# Substitutions in a nanobody against a Corynebacterium thioesterase domain-containing protein

The target is a thioesterase domain-containing protein from Corynebacterium.

Target sequence: MGKKGKLDALLEASVENGFDSSLNLNYVSVEQDEVRAAITIDSSLWQPAGIVHGGVFCSIVESVASAGATAWVLENSTERAFVGIANTTDFFRSVRDGGLTAIGRPLHQGRRTQVWSVEVFARDILVARGTLRGQNIRRG

Starting nanobody, numbered sequentially along the chain: EVQLVESGGGQVETGGSLRLSCQASGSTFGLYVMAWFRQRPGKEREFVATIFIRGNVTTYGSSVKGRFTISRDNAKSTVYLQMNSLKPEDTAVYYCYAQDNLDISWGQGTQVTVSS

All structures and binding effects described here are computed predictions rather than measurements.

## Trial 1: R to W at position 54, V to P at 57, I to A at 104

In the binder's CDR2, R54 rests against target D20 and V57 against target Y27 and V30; in CDR3, I104 meets target E79 and R139. Predicted binding after these substitutions deteriorates sharply. No reliable pose emerges, so contacts cannot explain the loss.

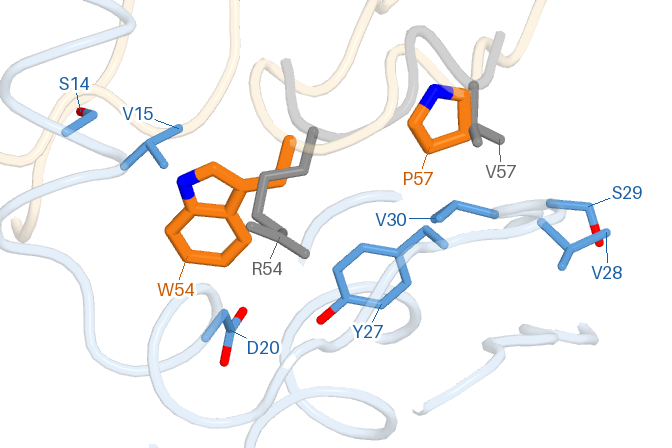
R to W at 54 and V to P at 57 (old side chains gray, new orange), with target D20, Y27 and V30 (blue). Here and below, any dashes link polar atoms that lie close in one sampled model; a bond that most other predictions lack is treated as absent in the text.

## Trial 2: R to K at position 54, N to G at 56, L to E at 102

Binder R54 touches target D20, N56 has no steady partner, and the backbone of L102 in CDR3 hydrogen-bonds to target R139. Built from the starting design, this variant is predicted to be the weaker binder. K54 adds target S21 and L25, and E102 keeps the backbone bond, but binder D103 loses its salt bridge to R139. The neighboring carboxylates may compete for that arginine.

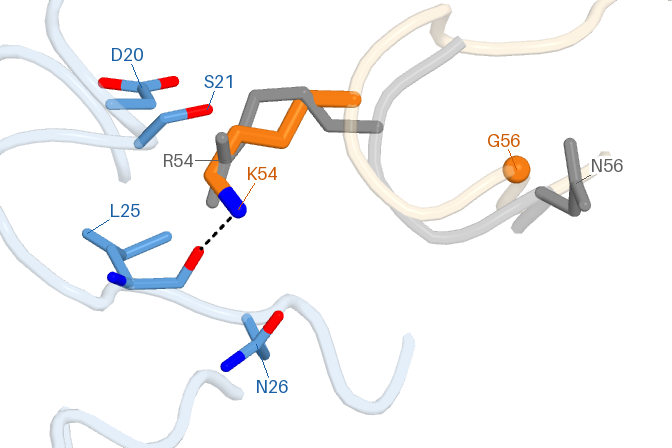
R to K at 54 and N to G at 56, with target D20, S21 and L25.

## Trial 3: F to Y at position 29, G to D at 30, Y to A at 97

In CDR1, F29 grazes target V15 and G30 makes no lasting contact; in CDR3, Y97 lies against target L74. As a result of these substitutions, predicted affinity decreases. The binder shifts, bringing Y29 to target A13 and S14, while A97 no longer reaches L74. Uncovering that leucine may outweigh the CDR1 gains.

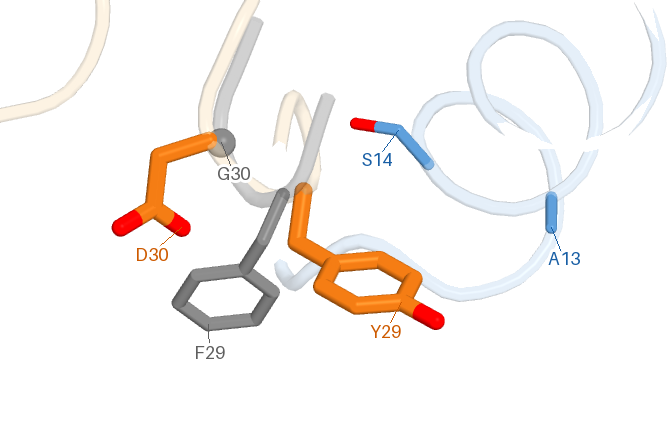
F to Y at 29 and G to D at 30 near target A13 and S14, with the old binder superposed on the new pose.

## Trial 4: R to K at position 54, T to Y at 59, L to Y at 102

Binder R54 meets target D20, T59 in CDR2 hydrogen-bonds to the target V30 backbone, and the L102 backbone bonds to target R139. With these substitutions, the binder is predicted to rank above the start, and it becomes the best design so far.

Y59 lies across target E31, A71 and E75, hydrogen-bonding to E75. Y102 keeps the backbone bond and adds target V83, K54 stays on D20, and binder Q99 gains target A81. The tyrosine rings plausibly bury more surface, though no substitution is isolated.

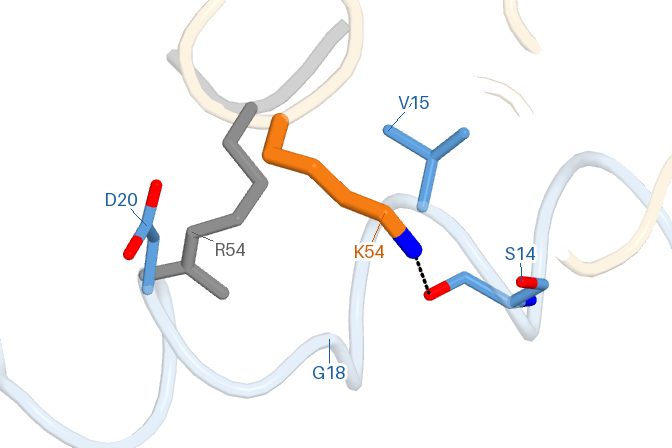
R to K at 54 near target V15 and D20, with the old binder superposed on the new pose.

## Trial 5: F to Y at position 29, Y to Q at 102, I to L at 104

Binder F29 brushes target S14, Y102 covers target V83 and R139, and I104 meets target E79, R80 and R139. Following these substitutions, the modelled complex shows impaired binding. In a shifted pose, Y29 reaches target V15, but Q102 loses V83, L104 loses R80 and binder Q99 leaves target A81. Looser CDR3 packing is a likely cause.

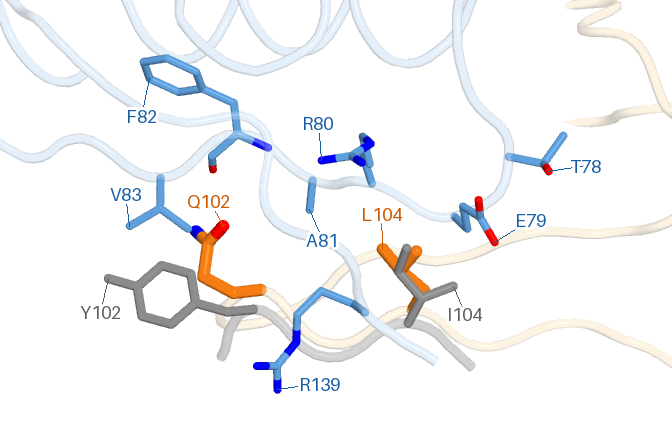
I to L at 104 and Y to Q at 102, with target E79, R80, V83 and R139.

## Trial 6: Y to T at position 59, Q to I at 99

Binder Y59 spans target E31, A71 and E75, and Q99 touches target A81. The binder bearing these substitutions is expected to stick far worse than the best design so far. The pose moves, leaving T59 against target V30 and I99 skimming target T70 and L74. Losing the tyrosine's ring and hydrogen bond probably contributes.

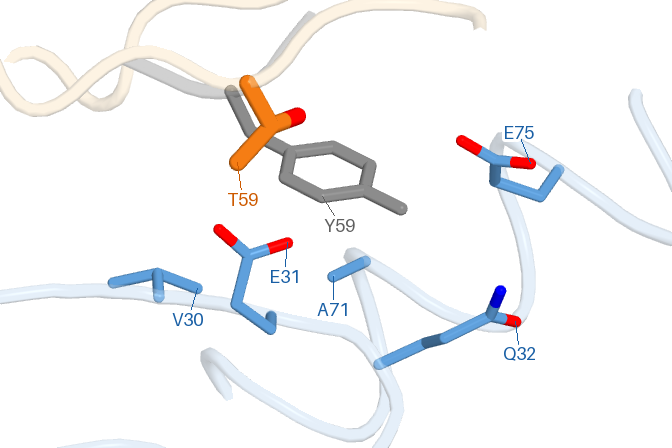
Y to T at 59, with target V30, E31, A71 and E75.

## Trial 7: Y to E at position 32, F to V at 52, V to M at 57

Y32 in CDR1 leans on target T70, F52 in CDR2 covers target V30, A67 and T70, and binder V57 meets target Y27 and V30. Predicted binding after these substitutions deteriorates greatly. M57 adds A67 in a shifted pose, but E32 disengages, V52 hardly reaches T70, and binder Y102 loses its bond to target R139. Methionine apparently cannot compensate for the missing aromatic rings.

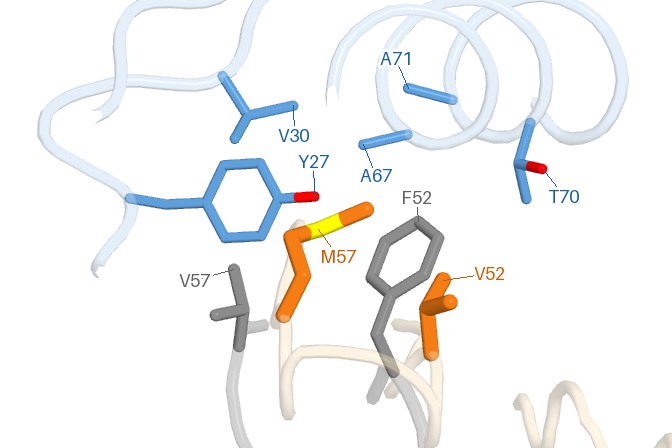
V to M at 57 and F to V at 52, with target Y27, V30, A67 and T70.

## Trial 8: Y to Q at position 59, Q to F at 99, I to F at 104

Binder Y59 hydrogen-bonds to target E75, while Q99 and I104 lie along target E79 to A81. Built from the best design so far, this variant is predicted to be much the weaker binder. Its placement is uncertain, so crowding by the phenylalanines is only a guess.

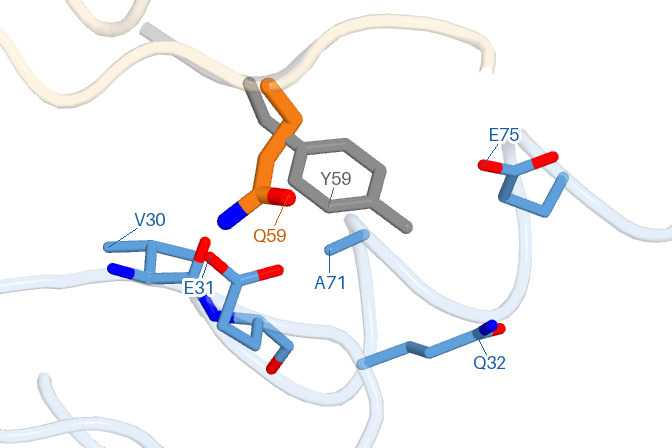
Y to Q at 59, overlaid on the earlier pose, with target E31, A71 and E75.

## Trial 9: Y to S at position 32, V to K at 57, Y to E at 97

Binder Y32 contacts target T70, V57 target Y27 and V30, and Y97 target L74. As a result of these substitutions, computed affinity falls steeply. There is no dependable pose to inspect, but small polar or charged side chains would seem poor partners for this largely nonpolar surface.

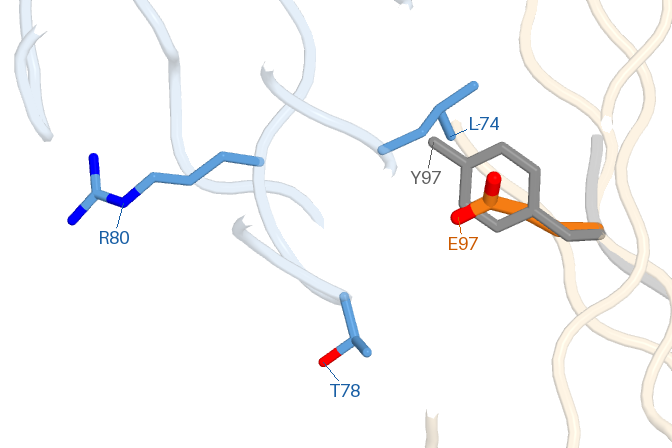
Y to E at 97, overlaid on the earlier pose, with target L74, T78 and R80.

## Trial 10: V to I at position 57, Y to E at 59, Y to R at 97

Binder V57 sits on target Y27 and V30, Y59 on target E31, A71 and E75, and Y97 on target L74. Following these substitutions, the complex shows severely impaired predicted binding. The binder finds no convincing position; repulsion between its E59 and the target's glutamates is one possibility.

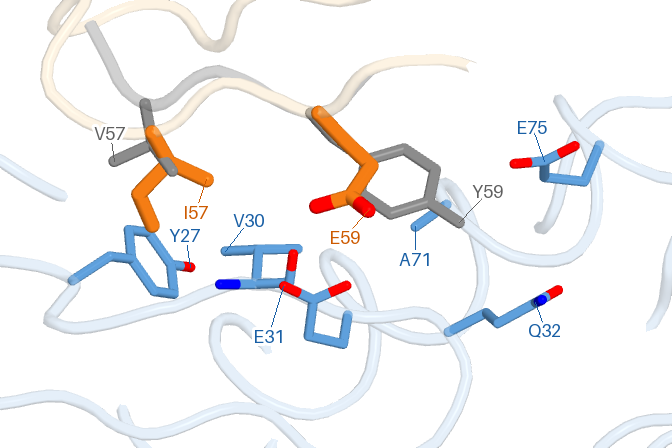
Y to E at 59 and V to I at 57, overlaid on the earlier pose, with target Y27, E31 and E75.

## Trial 11: T to L at position 50, Y to M at 59, D to W at 103

T50 in CDR2 touches target L74, Y59 bonds to target E75, and D103 only brushes target R139. With these substitutions, the binder likely ranks far below the best design so far. L50 adds target A71, and M59 keeps the tyrosine's neighbors without its hydrogen bond. The pose shifts and CDR3 loses target E79, R80 and A81, perhaps because the added bulk unseats it.

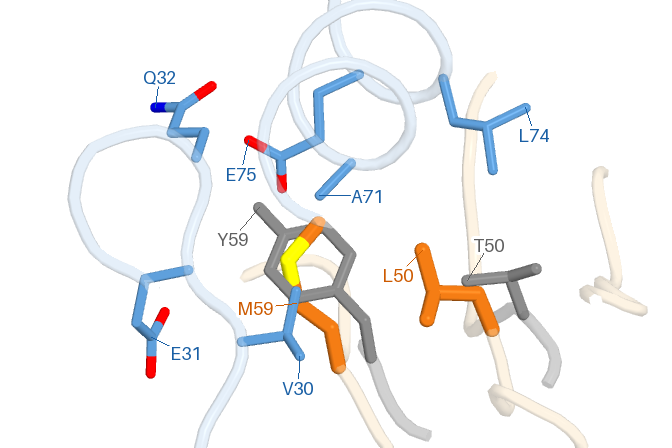
Y to M at 59 and T to L at 50, with target A71, L74 and E75.

## Trial 12: T to W at position 28, T to V at 50, F to V at 52

T28 in CDR1 grazes target L7 and L11, T50 meets target L74, and F52 covers target V30, A67 and T70. The binder bearing these substitutions is predicted to stick far worse than the best design so far. No trustworthy pose results, but valine at 52 again accompanies a large loss, suggesting that the ring matters.

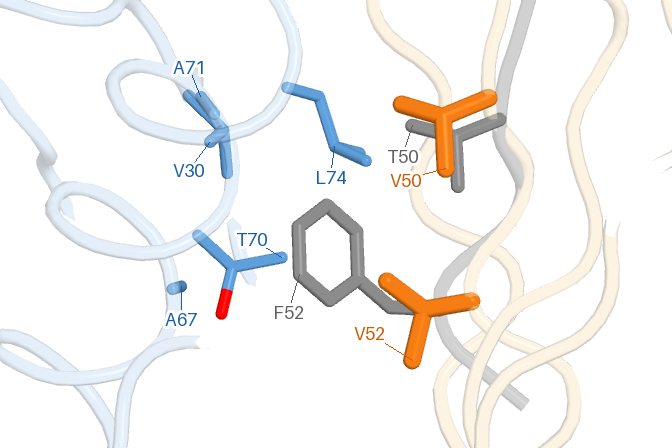
F to V at 52 and T to V at 50, with target V30, A67, T70 and L74.

## Trial 13: F to S at position 29, V to W at 57

Binder F29 scarcely reaches target S14, and V57 rests on target Y27 and V30. Predicted binding after these substitutions improves, and both are carried forward. S29 has no steady contact, while W57 extends to target A67 and T70. As the pose shifts, binder Y32 and F52 yield some contacts and the binder's N101 backbone bonds to target R139. The broad indole may take over part of their packing.

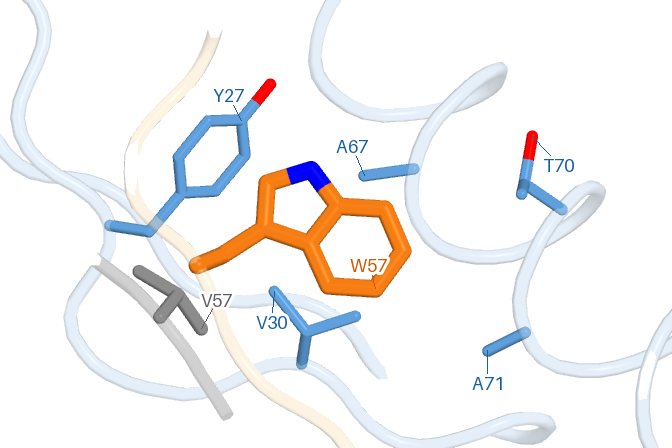
V to W at 57, with target Y27, V30, A67 and T70.

## Trial 14: W to V at position 57, T to S at 58, D to N at 100

Binder W57 spans target Y27, V30, A67 and T70, T58 skims target V30, and D100 in CDR3 skims target R139. As a result of these substitutions, predicted affinity decreases. V57 meets target Y27, S29 and V30, and binder Y32 and F52 regain their contacts, but N100 and N101 let go of R139. The loss of the indole or of N101's bond could be responsible.

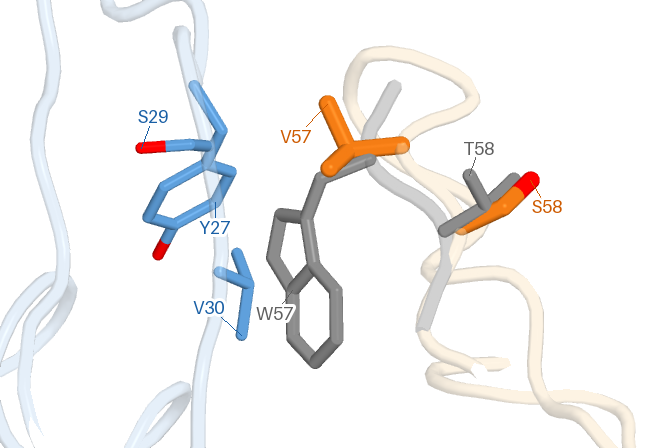
W to V at 57 and T to S at 58 near target Y27, S29 and V30, with the old binder superposed on the new pose.

## Trial 15: G to L at position 55, W to V at 57, D to N at 100

G55 in CDR2 lightly touches target D20 and Y27, W57 stretches from target Y27 to T70, and D100 grazes target R139. Following these substitutions, the modelled complex shows improved binding, making this the best design so far.

L55 settles against D20 and Y27, and the other contacts change much as in trial 14. That variant differs only in having G55 and S58, so leucine filling the space beside Y27 is the likeliest explanation, although keeping T58 may also count.

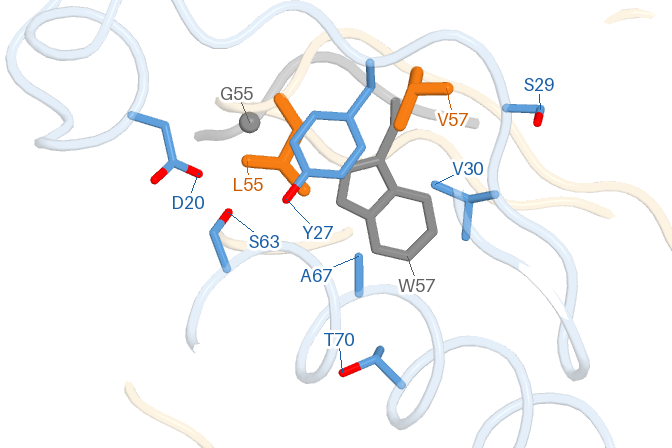
W to V at 57 and G to L at 55, with target D20, Y27, S29 and V30.

## Trial 16: L to I at position 55, T to K at 58

Binder L55 lies against target D20 and Y27, and T58 brushes target V30. With these substitutions, the binder likely ranks below the best design so far. I55 keeps the same partners and K58 has no steady one. These small contact changes do not readily explain the loss.

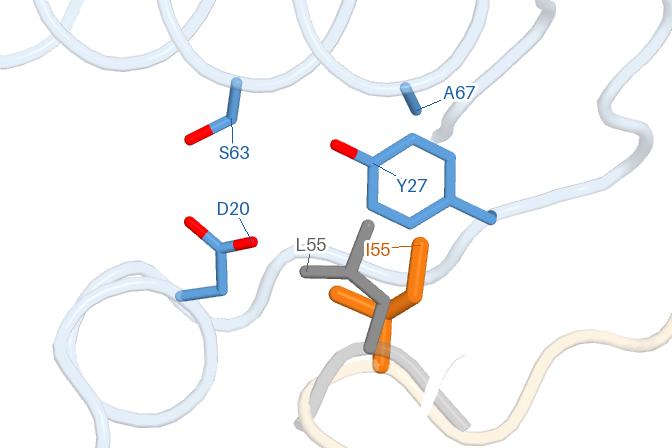
L to I at 55, with target D20 and Y27.

## Trial 17: T to A at position 50, L to N at 55, V to P at 57

Binder T50 touches target L74, L55 target D20 and Y27, and V57 target Y27, S29 and V30. The binder bearing these substitutions is expected to stick about as well as the best design so far, and they are not kept. A50 nearly loses L74, but N55 meets target N26 and hydrogen-bonds to the Y27 backbone, while P57 retains Y27 and V30. Gains and losses plausibly cancel, and proline at 57 need not have caused the drop in trial 1.

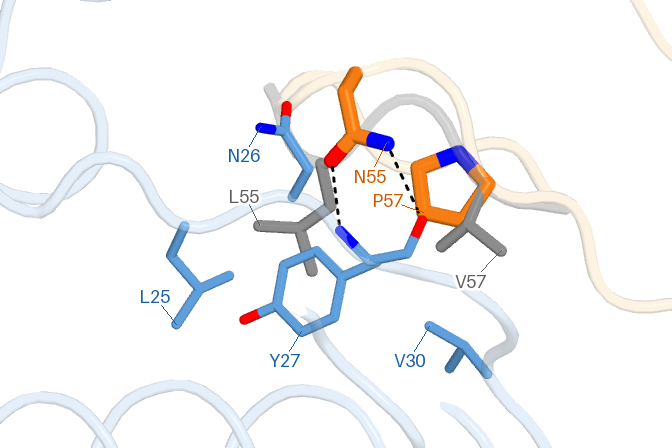
L to N at 55 and V to P at 57 near target N26, Y27 and V30, with the old binder superposed on the new pose.

## Trial 18: Y to Q at position 32, Q to A at 99, I to R at 104

Binder Y32 touches target T70 and hydrogen-bonds to the target A67 backbone, Q99 meets target A81, and I104 lies among target E79, R80 and R139. Built from the best design so far, this variant is predicted to be by far the weaker binder. With no reliable pose, repulsion between R104 and the target's arginines remains conjecture.

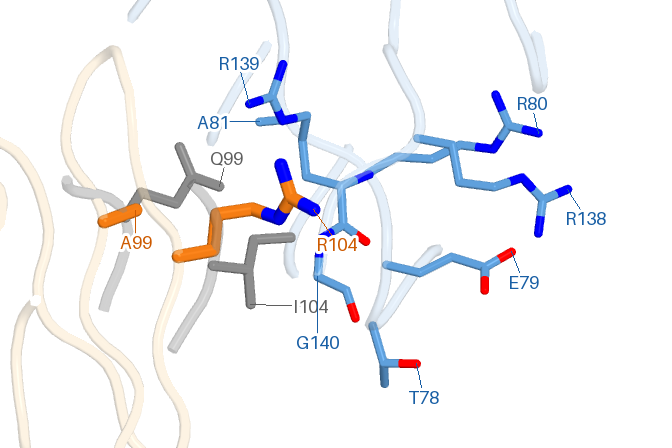
I to R at 104 and Q to A at 99, overlaid on the earlier pose, with target R80, A81 and R139.

## The final design and what the target wants

The best design overall comes from trial 15 and is predicted to bind far better than the start, with a confidently modelled interface. It carries F to S at position 29, R to K at 54, G to L at 55, T to Y at 59, D to N at 100 and L to Y at 102.

Final sequence: EVQLVESGGGQVETGGSLRLSCQASGSTSGLYVMAWFRQRPGKEREFVATIFIKLNVTYYGSSVKGRFTISRDNAKSTVYLQMNSLKPEDTAVYYCYAQNNYDISWGQGTQVTVSS

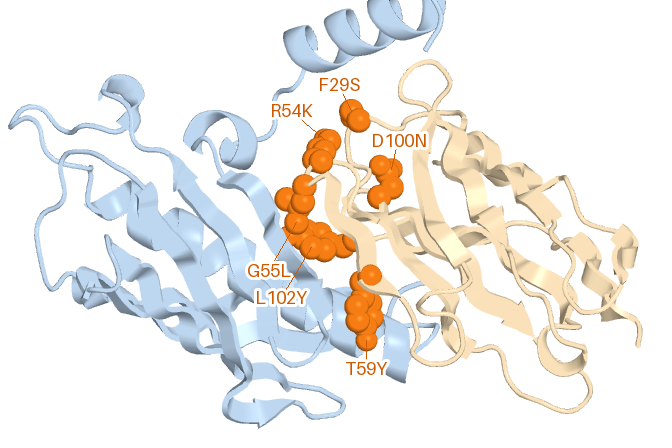
The final complex, with the target pale blue, the binder pale orange and side chains that differ from the start as orange spheres.

The predictions favor aromatic cover for the target helix from A67 to E75. Binder Y32 and F52 flank target T70, while binder F37, F47, Y97 and the small T50 surround target L74. Tyrosine suits position 59, offering both a broad ring and a hydrogen bond to target E75.

Beside target Y27, they favor leucine at binder position 55 with valine at 57, although tryptophan at 57, or asparagine at 55 with proline at 57, is accommodated in other combinations. In CDR3, they favor Q99 against target A81, Y102 against target V83, I104 along target E79 and R80, and an acidic D103 paired with target R139.

Because the substitutions came in groups, the cautions are inferences. The predictions argue against stripping the rings from binder positions 32, 52, 59, 97 and 102, putting charge against target L74 or V30, and placing like charges near the target's E31, E75, R80 and R139.